# Editing a nanobody against a Veillonella replication-associated protein

Our target is the replication-associated protein ORF2/G2P domain-containing protein from Veillonella, or possibly one domain of it.

Here is its sequence: MRKRKIIKSKNMTEIYDSLFIRSYQGTGKKPRLPKRKPTAEEVKKNNLRMAKAKLRMLIDNNFREDDYYLTLTFKMELAPEESKKAIQKFVRDLRKQYKKAEKELKYIYIAEEKGRLHFHMLVNREIELTTAMMRKLWPYGFTEIKYYRGAAEDAIKMAEYFTKERTINEDEKNEPRVFKRTWVKSNNVQPPEAKVKILKATEWKREVNIPNGYYLDKDSYWEGINNAGYPFRFYRLIKIRGPMIE

And here is our starting nanobody, numbered sequentially like the target: QVQLQESGGGLVQPGGSLRLSCAASGFTYRTLGMSWVRQAPGEGREWVSYIEVADGATYYADSVKGRFTIARDNVKNTLYLLMDSLKSDDTAVYYCARSSTISTNLESDDLFDVWGQGTQVTVSS

Predicted structure:
């Protein structure tokens, strides 16, 4: 049997196929699968792929064109614990601004510790963010605000950049990590619901079925062994957009 | 895409006044702010003034505060710099610039992604 997991967000659909051998009545024959134990390197790559997938689906499912992309920087380095308190206070104070407008804040932020620490943050646009507000809310340095473009490529690239092994694994030789999680989000930022299908066929063709209104992201396709040691396939379908005016 | 064209520069005596204009043509959505930036001969660029689209808030460098006024006409899609009490130190090429970024660091040139070609202002007796 084959297990197909389908995850659909605003701009993309991601397909996960794995071989599934379960509930065998047995005629005295052993199932041939799993074929082998994955190596430590394969497990590490799989975990990174899963982290990237989770983050891009959180982004694409919850943030839209013209939502806010923030960068928060420090004018002077702070002690690690004070840096953590700074971003936590910023989020609390920003939430108060949203509450005054009777709106709910949605956010994801990521600490970038390459070079001087700074934060990248997506925020839903329900109020107007201004220079004056940001100077009050973020007194530790500078803020930049851009519109989020809202394309599939943006969610994919952001998730790729912010889950790089370097961002996760800076801690071996130096101080303990200030930020152990890859991202921090509000509770109302949720992944899309997964649909799971059980298929009788134990094989898949390399050529995939592309439904109307989508095209295949050819660079997304991979096959390998999952953490349970079973053959596994992934590919991404990107929703075709109408003509863009830029 | 977006194109910016400055006008209104010229020669003026100390204590005089000028009005610079910056006409924006083409496409202007996702403009979050607009600035005037000047460059004197042999010097780097100096931020002069900024207007924020969202709330119309205006900001000025200390060197021009109280003498210069930035304004924007949303209907004509035109940015202005009204310059009063001009000094010889104000002699420069004045550039109009726009940003698709709001920044609390208004002096950073890296934030402006579209620039005009500039207009010369000369303050000389």
């Amino acid at each position: 049997m084959r297990k197909r997991k389908i995850i659909k967000s605003k701009n993309m659909t991601e397909i996960y196929d794995s071989l599934f051998i379960r509930s065998y009545q047995g005629t005295g024959k052993k199932p041939r699968l799993p074929k082998r134990k994955p190596t430590a390197e394969e497990v590490k790559k799989n975990n990174l792929r899963m982290a990237k997938a989770k983050l891009r689906m959180l982004i694409d499912n919850n943030f839209r064109e013209d939502d806010y992309y923030l960068t928060l920087t420090f004018k002077m380095e702070l002690a690690p614990e004070e840096s953590k308190k700074a971003i936590q206070k910023f989020v609390r104070d920003l939430r108060k601004q949203y509450k005054k407008a009777e709106k709910e804040l949605k956010y994801i932020y990521i600490a970038e510790e390459k070079g001087r620490l700074h934060f990248h943050m997506l925020v839903n646009r329900e109020i107007e963010l201004t220079t004056a507000m940001m100077r009050k809310l973020w007194p530790y340095g500078f803020t930049e605000i851009k519109y989020y473009r809202g394309a599939a490529e943006d969610a994919i690239k952001m998730a790729e950049y912010f889950t790089k092994e370097r961002t996760i694994n800076e801690d071996e030789k130096n101080e303990p990590r200030v930020f152990k999680r890859t991202w921090v989000k509000s509770n109302n930022v949720q992944p899309p619901e997964a649909k799971v299908k059980i298929l009788k066929a134990t094989e898949w063709k390399r050529e995939v079925n592309i439904p109307n209104g989508y095209y295949l992201d050819k660079d997304s396709y991979w096959e390998g062994i999952n953490n349970a040691g079973y053959p596994f396939r992934f590919y991404r379908l990107i929703k075709i957009r109408g003509p863009m005016i830029e | 895409q977006v194109q910016l064209q400055e006008s209104g520069g010229g020669l003026v005596q100390p204590g005089g006044s000028l009005r610079l204009s910056c006409a924006a043509s083409g496409f202007t959505y996702r403009t979050l702010g607009m600035s005037w930036v000047r460059q004197a001969p042999g010097e780097g660029r100096e931020w002069v003034s900024y207007i924020e689209v969202a709330d119309g808030a205006t900001y000025y460098a200390d060197s021009v505060k109280g003498r210069f006024t930035i304004a924007r006409d949303n209907v004509k899609n035109t940015l202005y710099l009204l310059m009063d009490s001009l000094k010889s130190d104000d002699t420069a090429v004045y550039y109009c610039a726009r940003s698709s970024t709001i920044s609390t660091n208004l002096e950073s040139d890296d934030l402006f992604d579209v620039w005009g070609q500039g207009t010369q202002v000369t303050v000389s007796s």

Every structure and binding outcome we discuss is a computed prediction, with no experiment behind it.

## 1. Glu52→Asp and Thr101→Ile

We begin with two nanobody residues. Glu52, in CDR2, rests against target Thr130 and Thr131 and hydrogen-bonds to Thr131's backbone and side chain. Thr101, in CDR3, lies against target Glu144 and Lys146.

By the model's reckoning, this design binds about as well as the starting one, which we keep. Asp52 retains the hydrogen bonds and Ile101 has the same neighbours, which probably explains the tie.

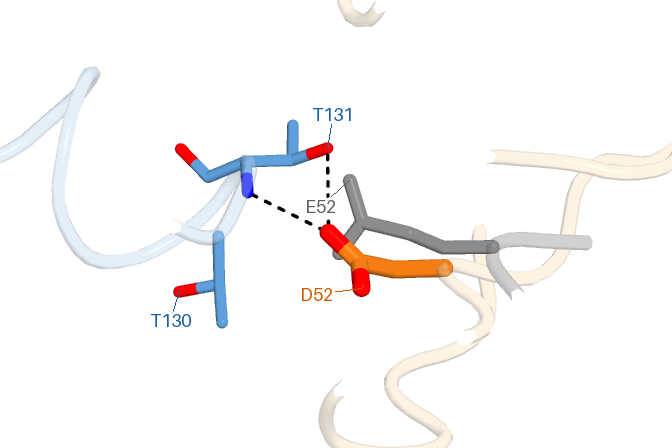
Glu52→Asp beside target Thr130 and Thr131, with the old side chain gray, the new one orange and target residues blue. Each close-up shows one of several predicted models, with close polar atoms joined by dashes; the text follows the consensus of the predictions, so the two can differ.

## 2. Leu32→Val and Thr104→Ile

Leu32, in CDR1, leans on target Tyr147. Thr104, in CDR3, nestles among target Thr131, Met134 and Arg135, and hydrogen-bonds to Arg135 and the backbone of Thr143.

If these edits go ahead, the best design so far is predicted to remain the better binder by far. No reliable bound structure emerges. Isoleucine lacks the hydroxyl that bonds to the target's backbone, a plausible cause, but shortening Leu32 could also contribute.

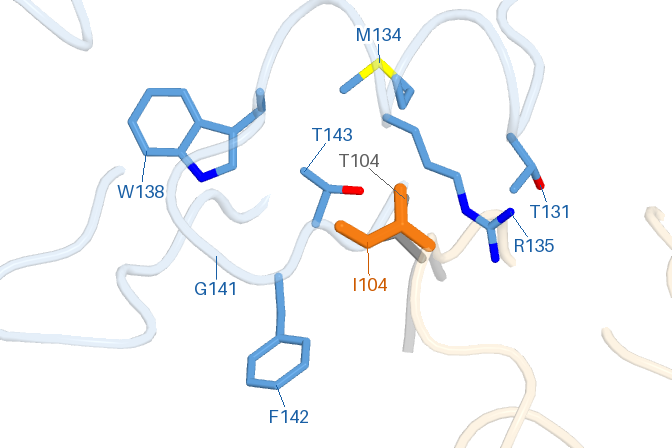
Thr104→Ile among target residues including Thr131, Met134, Arg135 and Thr143.

## 3. Tyr59→Asp and Ile102→Phe

Nanobody Tyr59 and Ile102 both touch target Thr131, and Ile102 also makes a backbone-to-backbone hydrogen bond with Ile145, in a target strand.

Engineered into the best design so far, the pair greatly loosens predicted binding. The model cannot place the nanobody with confidence, so this design alone cannot tell us whether to blame the new charge, the new ring or both.

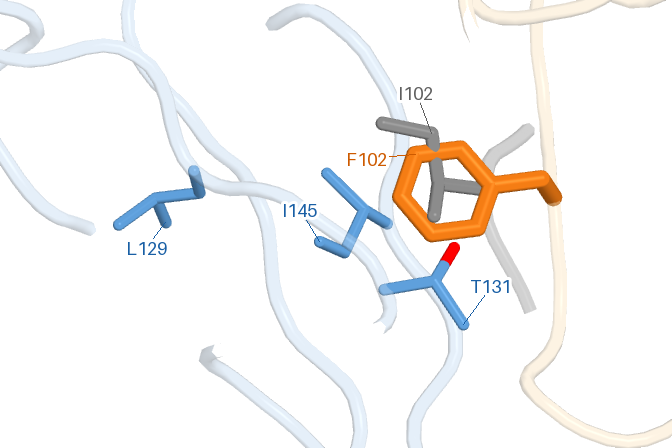
Ile102→Phe near target Leu129, Thr131 and Ile145.

## 4. Thr101→Ser

Now we remove just a methyl group from nanobody Thr101, which sits against target Glu144 and Lys146.

The model rates this variant about level with the best design so far, so we leave it behind. Serine touches the same residues, suggesting that the methyl adds little.

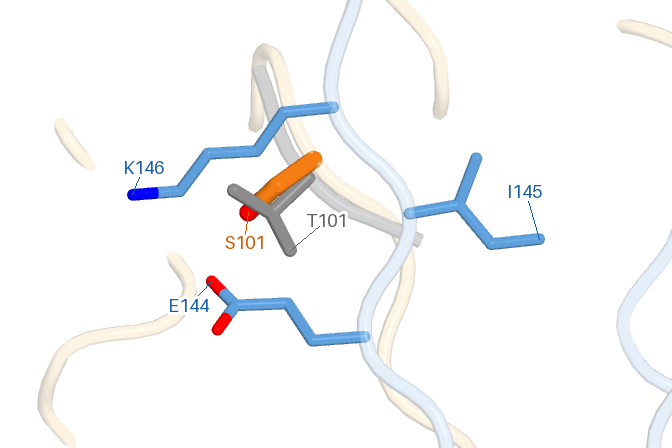
Thr101→Ser beside target Glu144, Ile145 and Lys146.

## 5. Ala54→Gly and Thr101→Ser

Take that same edit beside target Glu144 and Lys146, and add one at CDR2's Ala54, which only grazes target Glu128 and Thr130.

If we make both, we can expect the best design so far to be the better binder. There is no dependable structure to inspect. Since Ser101 alone is neutral, suspicion falls on glycine, which may make CDR2 too flexible.

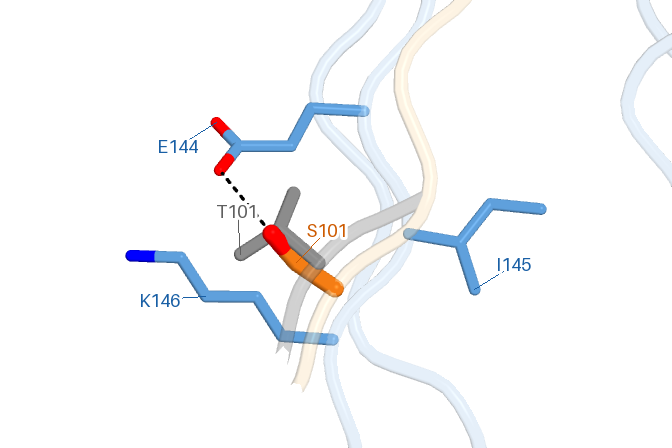
Thr101→Ser, one edit of this pair, with target Glu144, Ile145 and Lys146.

## 6. Ile102→Tyr

We return to nanobody Ile102, with its side chain on target Thr131 and its backbone paired with target Ile145.

Built into the best design so far, tyrosine weakens predicted binding. The nanobody's placement becomes uncertain, so contacts cannot tell us why. Tyrosine brings both a ring and a hydroxyl, and this design does not separate their effects.

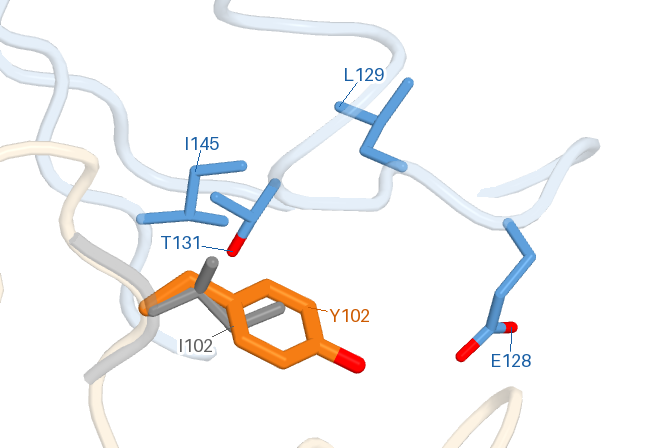
Ile102→Tyr among target Glu128, Leu129, Thr131 and Ile145.

## 7. Ile102→Phe

What about the ring without the hydroxyl, in that same spot by target Thr131 and Ile145?

As the model sees it, this binder roughly equals the best design so far, which stays. Phe102 keeps the backbone bond and spreads across target Leu129, Thr130, Thr131, Met134 and Ile145. So a ring fits, and tyrosine's trouble may be burying a hydroxyl in this partly hydrophobic patch. Design 3's loss now points to Asp59, alone or in combination.

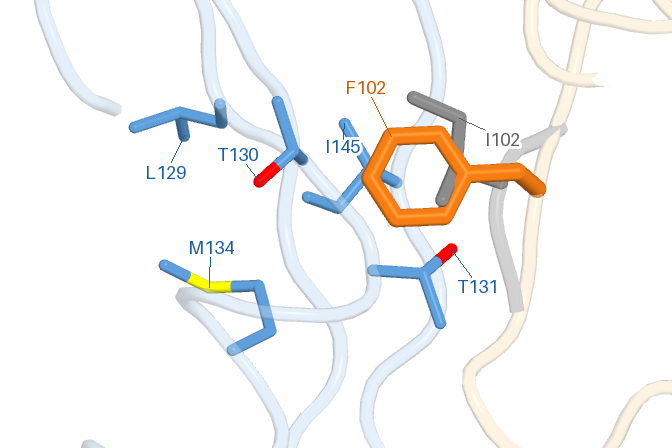
Ile102→Phe with target Leu129, Thr130, Thr131, Met134 and Ile145.

## 8. Thr101→Ser and Leu111→Arg

Both edits are in CDR3. Thr101 touches target Glu144 and Lys146, while Leu111 has no lasting contact with the target.

If they go ahead, the best design so far is predicted to be outperformed, so we carry both forward. Ser101 now hydrogen-bonds to target Glu144, and Arg111 just brushes that glutamate. Serine alone makes no difference, so arginine seems to matter, perhaps through charge attraction or by helping to position the serine.

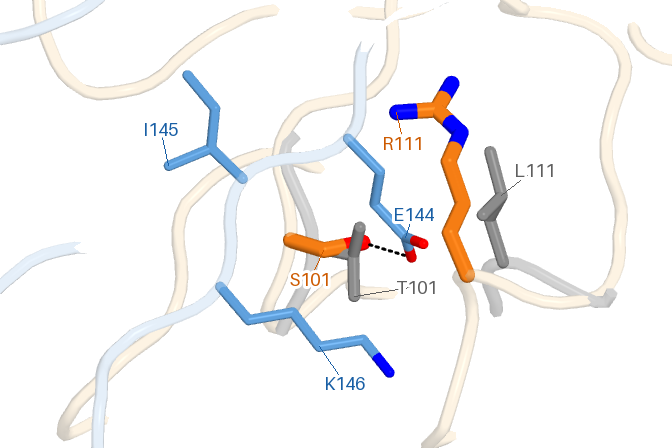
Thr101→Ser and Leu111→Arg with target Glu144, Ile145 and Lys146.

## 9. Tyr50→Asn and Ala54→Tyr

Over in CDR2, Tyr50 lightly touches target Thr131, and Ala54 skims target Glu128 and Thr130.

Introduced into the best design so far, these edits loosen modelled binding. Tyr54 settles onto target Glu128 and Thr130, but Asn50 makes no regular contact. Nanobody Glu52 also slips off target Thr130, and Thr104 off target Met134. The new packing may come at the expense of the old, though we cannot single out either edit.

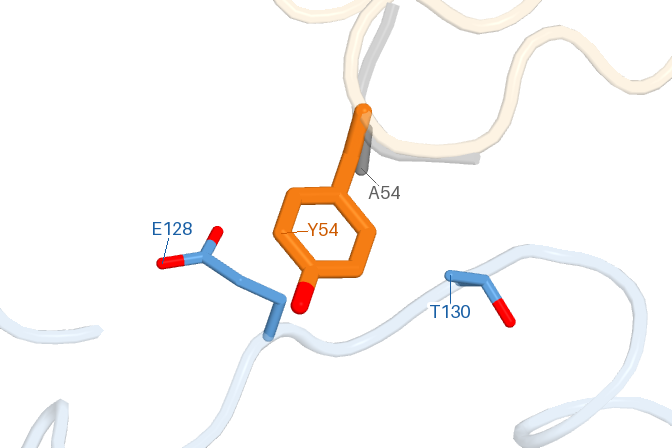
Ala54→Tyr beside target Glu128 and Thr130.

## 10. Glu52→Arg

Next we reverse the charge of nanobody Glu52, which touches target Thr130 and hydrogen-bonds to Thr131.

By the model's reckoning, this is a far weaker binder than the best design so far. Arg52 finds no stable partner, the nanobody shifts, and its Asp55 and Tyr59 lose their hold on those threonines. The likely reason is that arginine's side chain cannot accept hydrogen bonds as a carboxylate does.

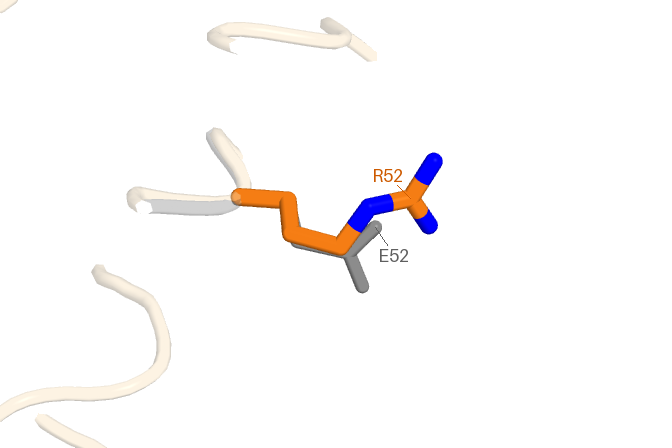
Glu52→Arg, with the old binder overlaid on the new pose and no target residue near enough to draw.

## 11. Glu52→Ala

Suppose we instead trim Glu52, the partner of target Thr131, to a small neutral side chain.

With that edit, the best design so far is expected to remain much the better binder. Ala52 has no consistent target contact. Arginine's bulk and charge therefore cannot be the whole story: what seems to count is the hydrogen bonding that aspartate preserves.

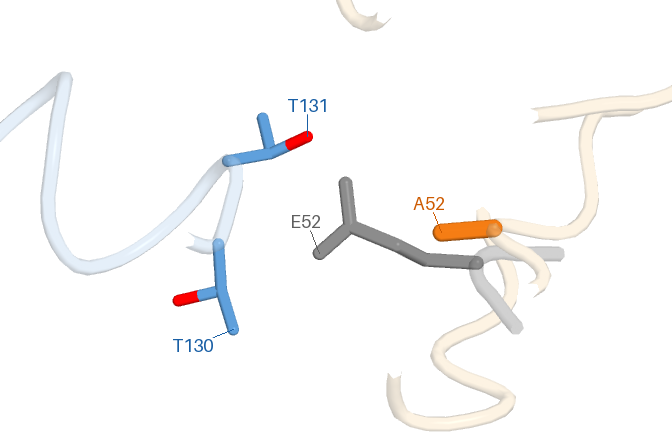
Glu52→Ala near target Thr130 and Thr131.

## 12. Glu107→Pro

Glu107 sits in CDR3 and makes no sustained contact with the target.

Engineered into the best design so far, proline tightens predicted binding, and we keep it. Pro107 also stays off the target, but nanobody Ser103 gains a hydrogen bond to target Thr143's backbone, and Leu32 reaches target Lys146. Meanwhile, nanobody Arg30 loses its salt bridge to target Glu65, and Tyr59 its packing against target Thr131. Proline may stiffen CDR3 in a useful shape, or removing a negative charge may help.

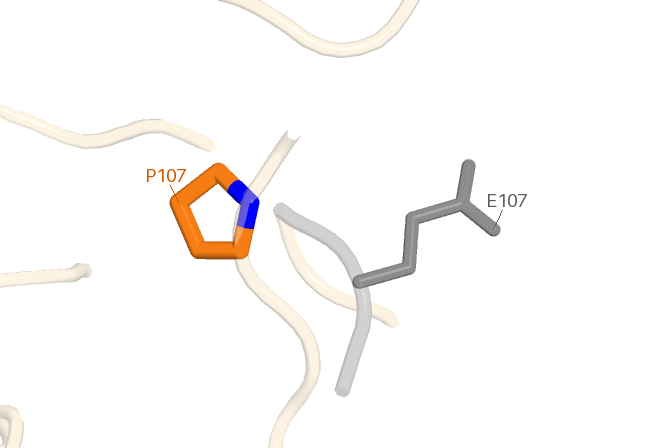
Glu107→Pro, with the old binder superimposed on the new pose and no target residue within drawing range.

## 13. Glu52→Ala and Ser100→Leu

Nanobody Glu52 still hydrogen-bonds to target Thr131, while Ser100, in CDR3, just reaches target Lys146.

The model judges this design far weaker than the best so far. Ala52 loses the hydrogen bonds, and Leu100 makes only glancing contact with target Ile145, Lys146, Tyr147 and Glu246. Given design 11, the missing carboxylate is probably explanation enough.

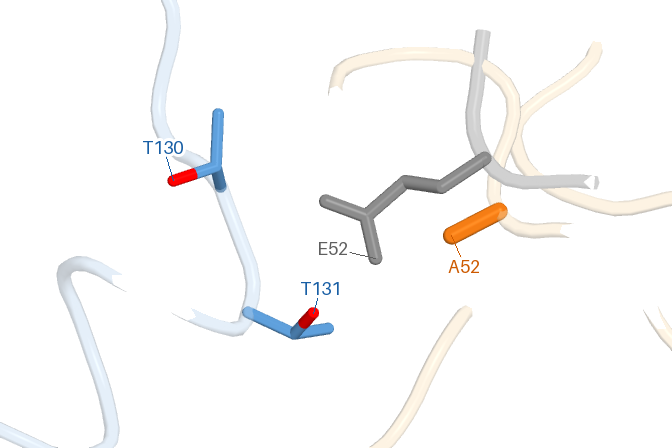
Edit Glu52→Ala from this pair, with target Thr130 and Thr131.

## 14. Ser99→Leu and Asp110→Thr

Here are two more CDR3 residues, neither in regular contact with the target.

If both edits go in, the best design so far is predicted to be surpassed, so we adopt them. Neither new residue engages the target, although nanobody Tyr59 gains a hydrogen bond to target Thr131. The contacts explain little here. An effect on loop shape is possible, and we cannot divide the credit.

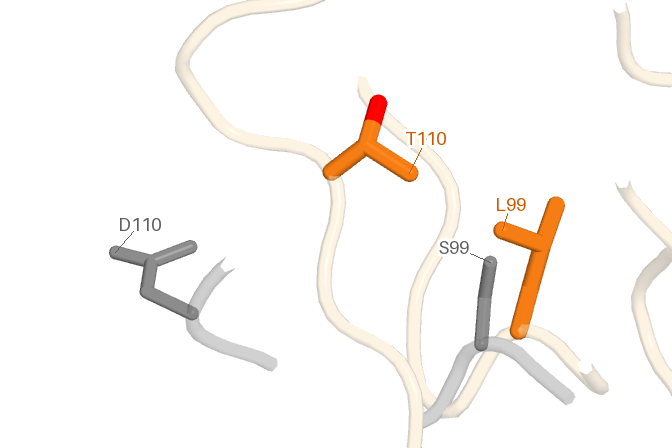
Ser99→Leu and Asp110→Thr, with no target residue close enough to show.

## 15. Tyr59→Gly and Leu106→Ile

Nanobody Tyr59 now hydrogen-bonds to target Thr131 and Arg135, and CDR3's Leu106 grazes that same arginine.

Placed in the best design so far, these edits roughly preserve predicted binding, and we do not take them up. Both positions lose their contacts, so those appear dispensable. Design 3's problem thus looks more like introducing aspartate than losing tyrosine.

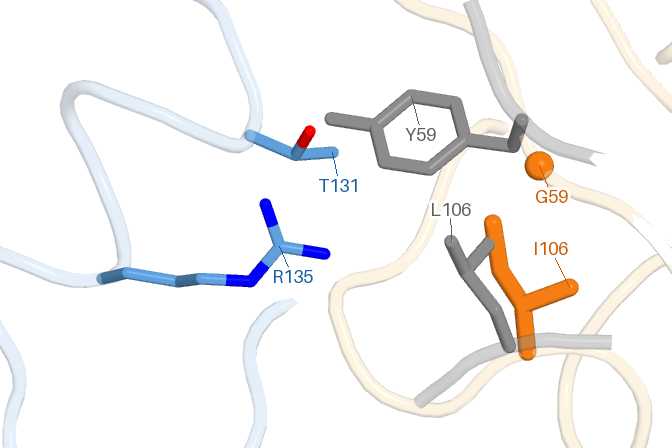
Tyr59→Gly and Leu106→Ile with target Thr131 and Arg135.

## 16. Ser103→Ala

Ser103, in CDR3, offers its hydroxyl to the backbone of target Thr143.

By the model's estimate, the alanine variant binds about as well as the best design so far, which we retain. Ala103 gives up the hydrogen bond and rests against target Glu144. Either the bond is worth little or the new contact offsets it.

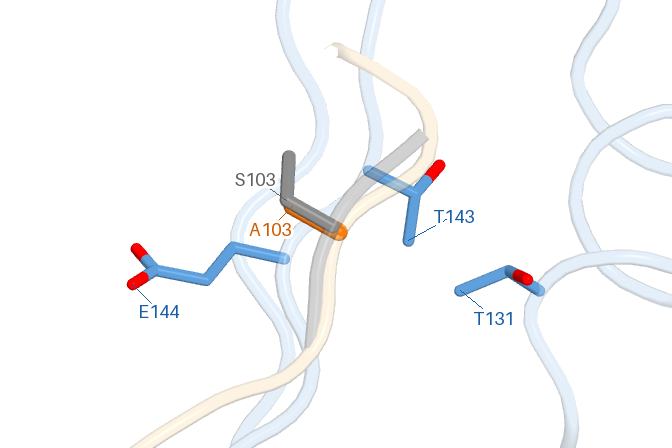
Ser103→Ala with target Thr131, Thr143 and Glu144.

## What this target wants

Our best design overall is number 14, predicted to bind far better than the start. It carries Ser99→Leu, Thr101→Ser, Glu107→Pro, Asp110→Thr and Leu111→Arg, all in CDR3.

Here is its sequence: QVQLQESGGGLVQPGGSLRLSCAASGFTYRTLGMSWVRQAPGEGREWVSYIEVADGATYYADSVKGRFTIARDNVKNTLYLLMDSLKSDDTAVYYCARLSSISTNLPSDTRFDVWGQGTQVTVSS

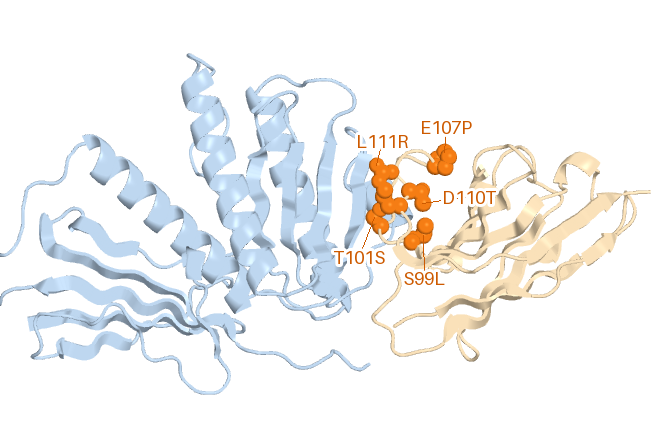
The final complex, with the target pale blue, the binder pale orange and side chains changed from the start as orange spheres.

So what do the predictions favor? Most clearly, they favor a carboxylate at nanobody position 52, hydrogen-bonded to target Thr131. They also favor CDR3 lying along the target's strand, with positions 102 and 104 pairing backbones with target Ile145 and Thr143. Position 102 suits a hydrophobic isoleucine or phenylalanine. Thr104 is worth keeping, as is Leu32 against target Tyr147, although we only see those two changed together.

Nanobody positions 101 and 103 are more forgiving, with Ser101 and Arg111 a favored pairing near target Glu144. Notice, too, that every predicted gain makes CDR3's net charge more positive through a residue that hardly touches the target, if at all, though we cannot separate charge from loop shape.

Finally, the predictions argue against removing the carboxylate at 52 or putting tyrosine at 102, and, more tentatively, against aspartate at 59 and glycine at 54.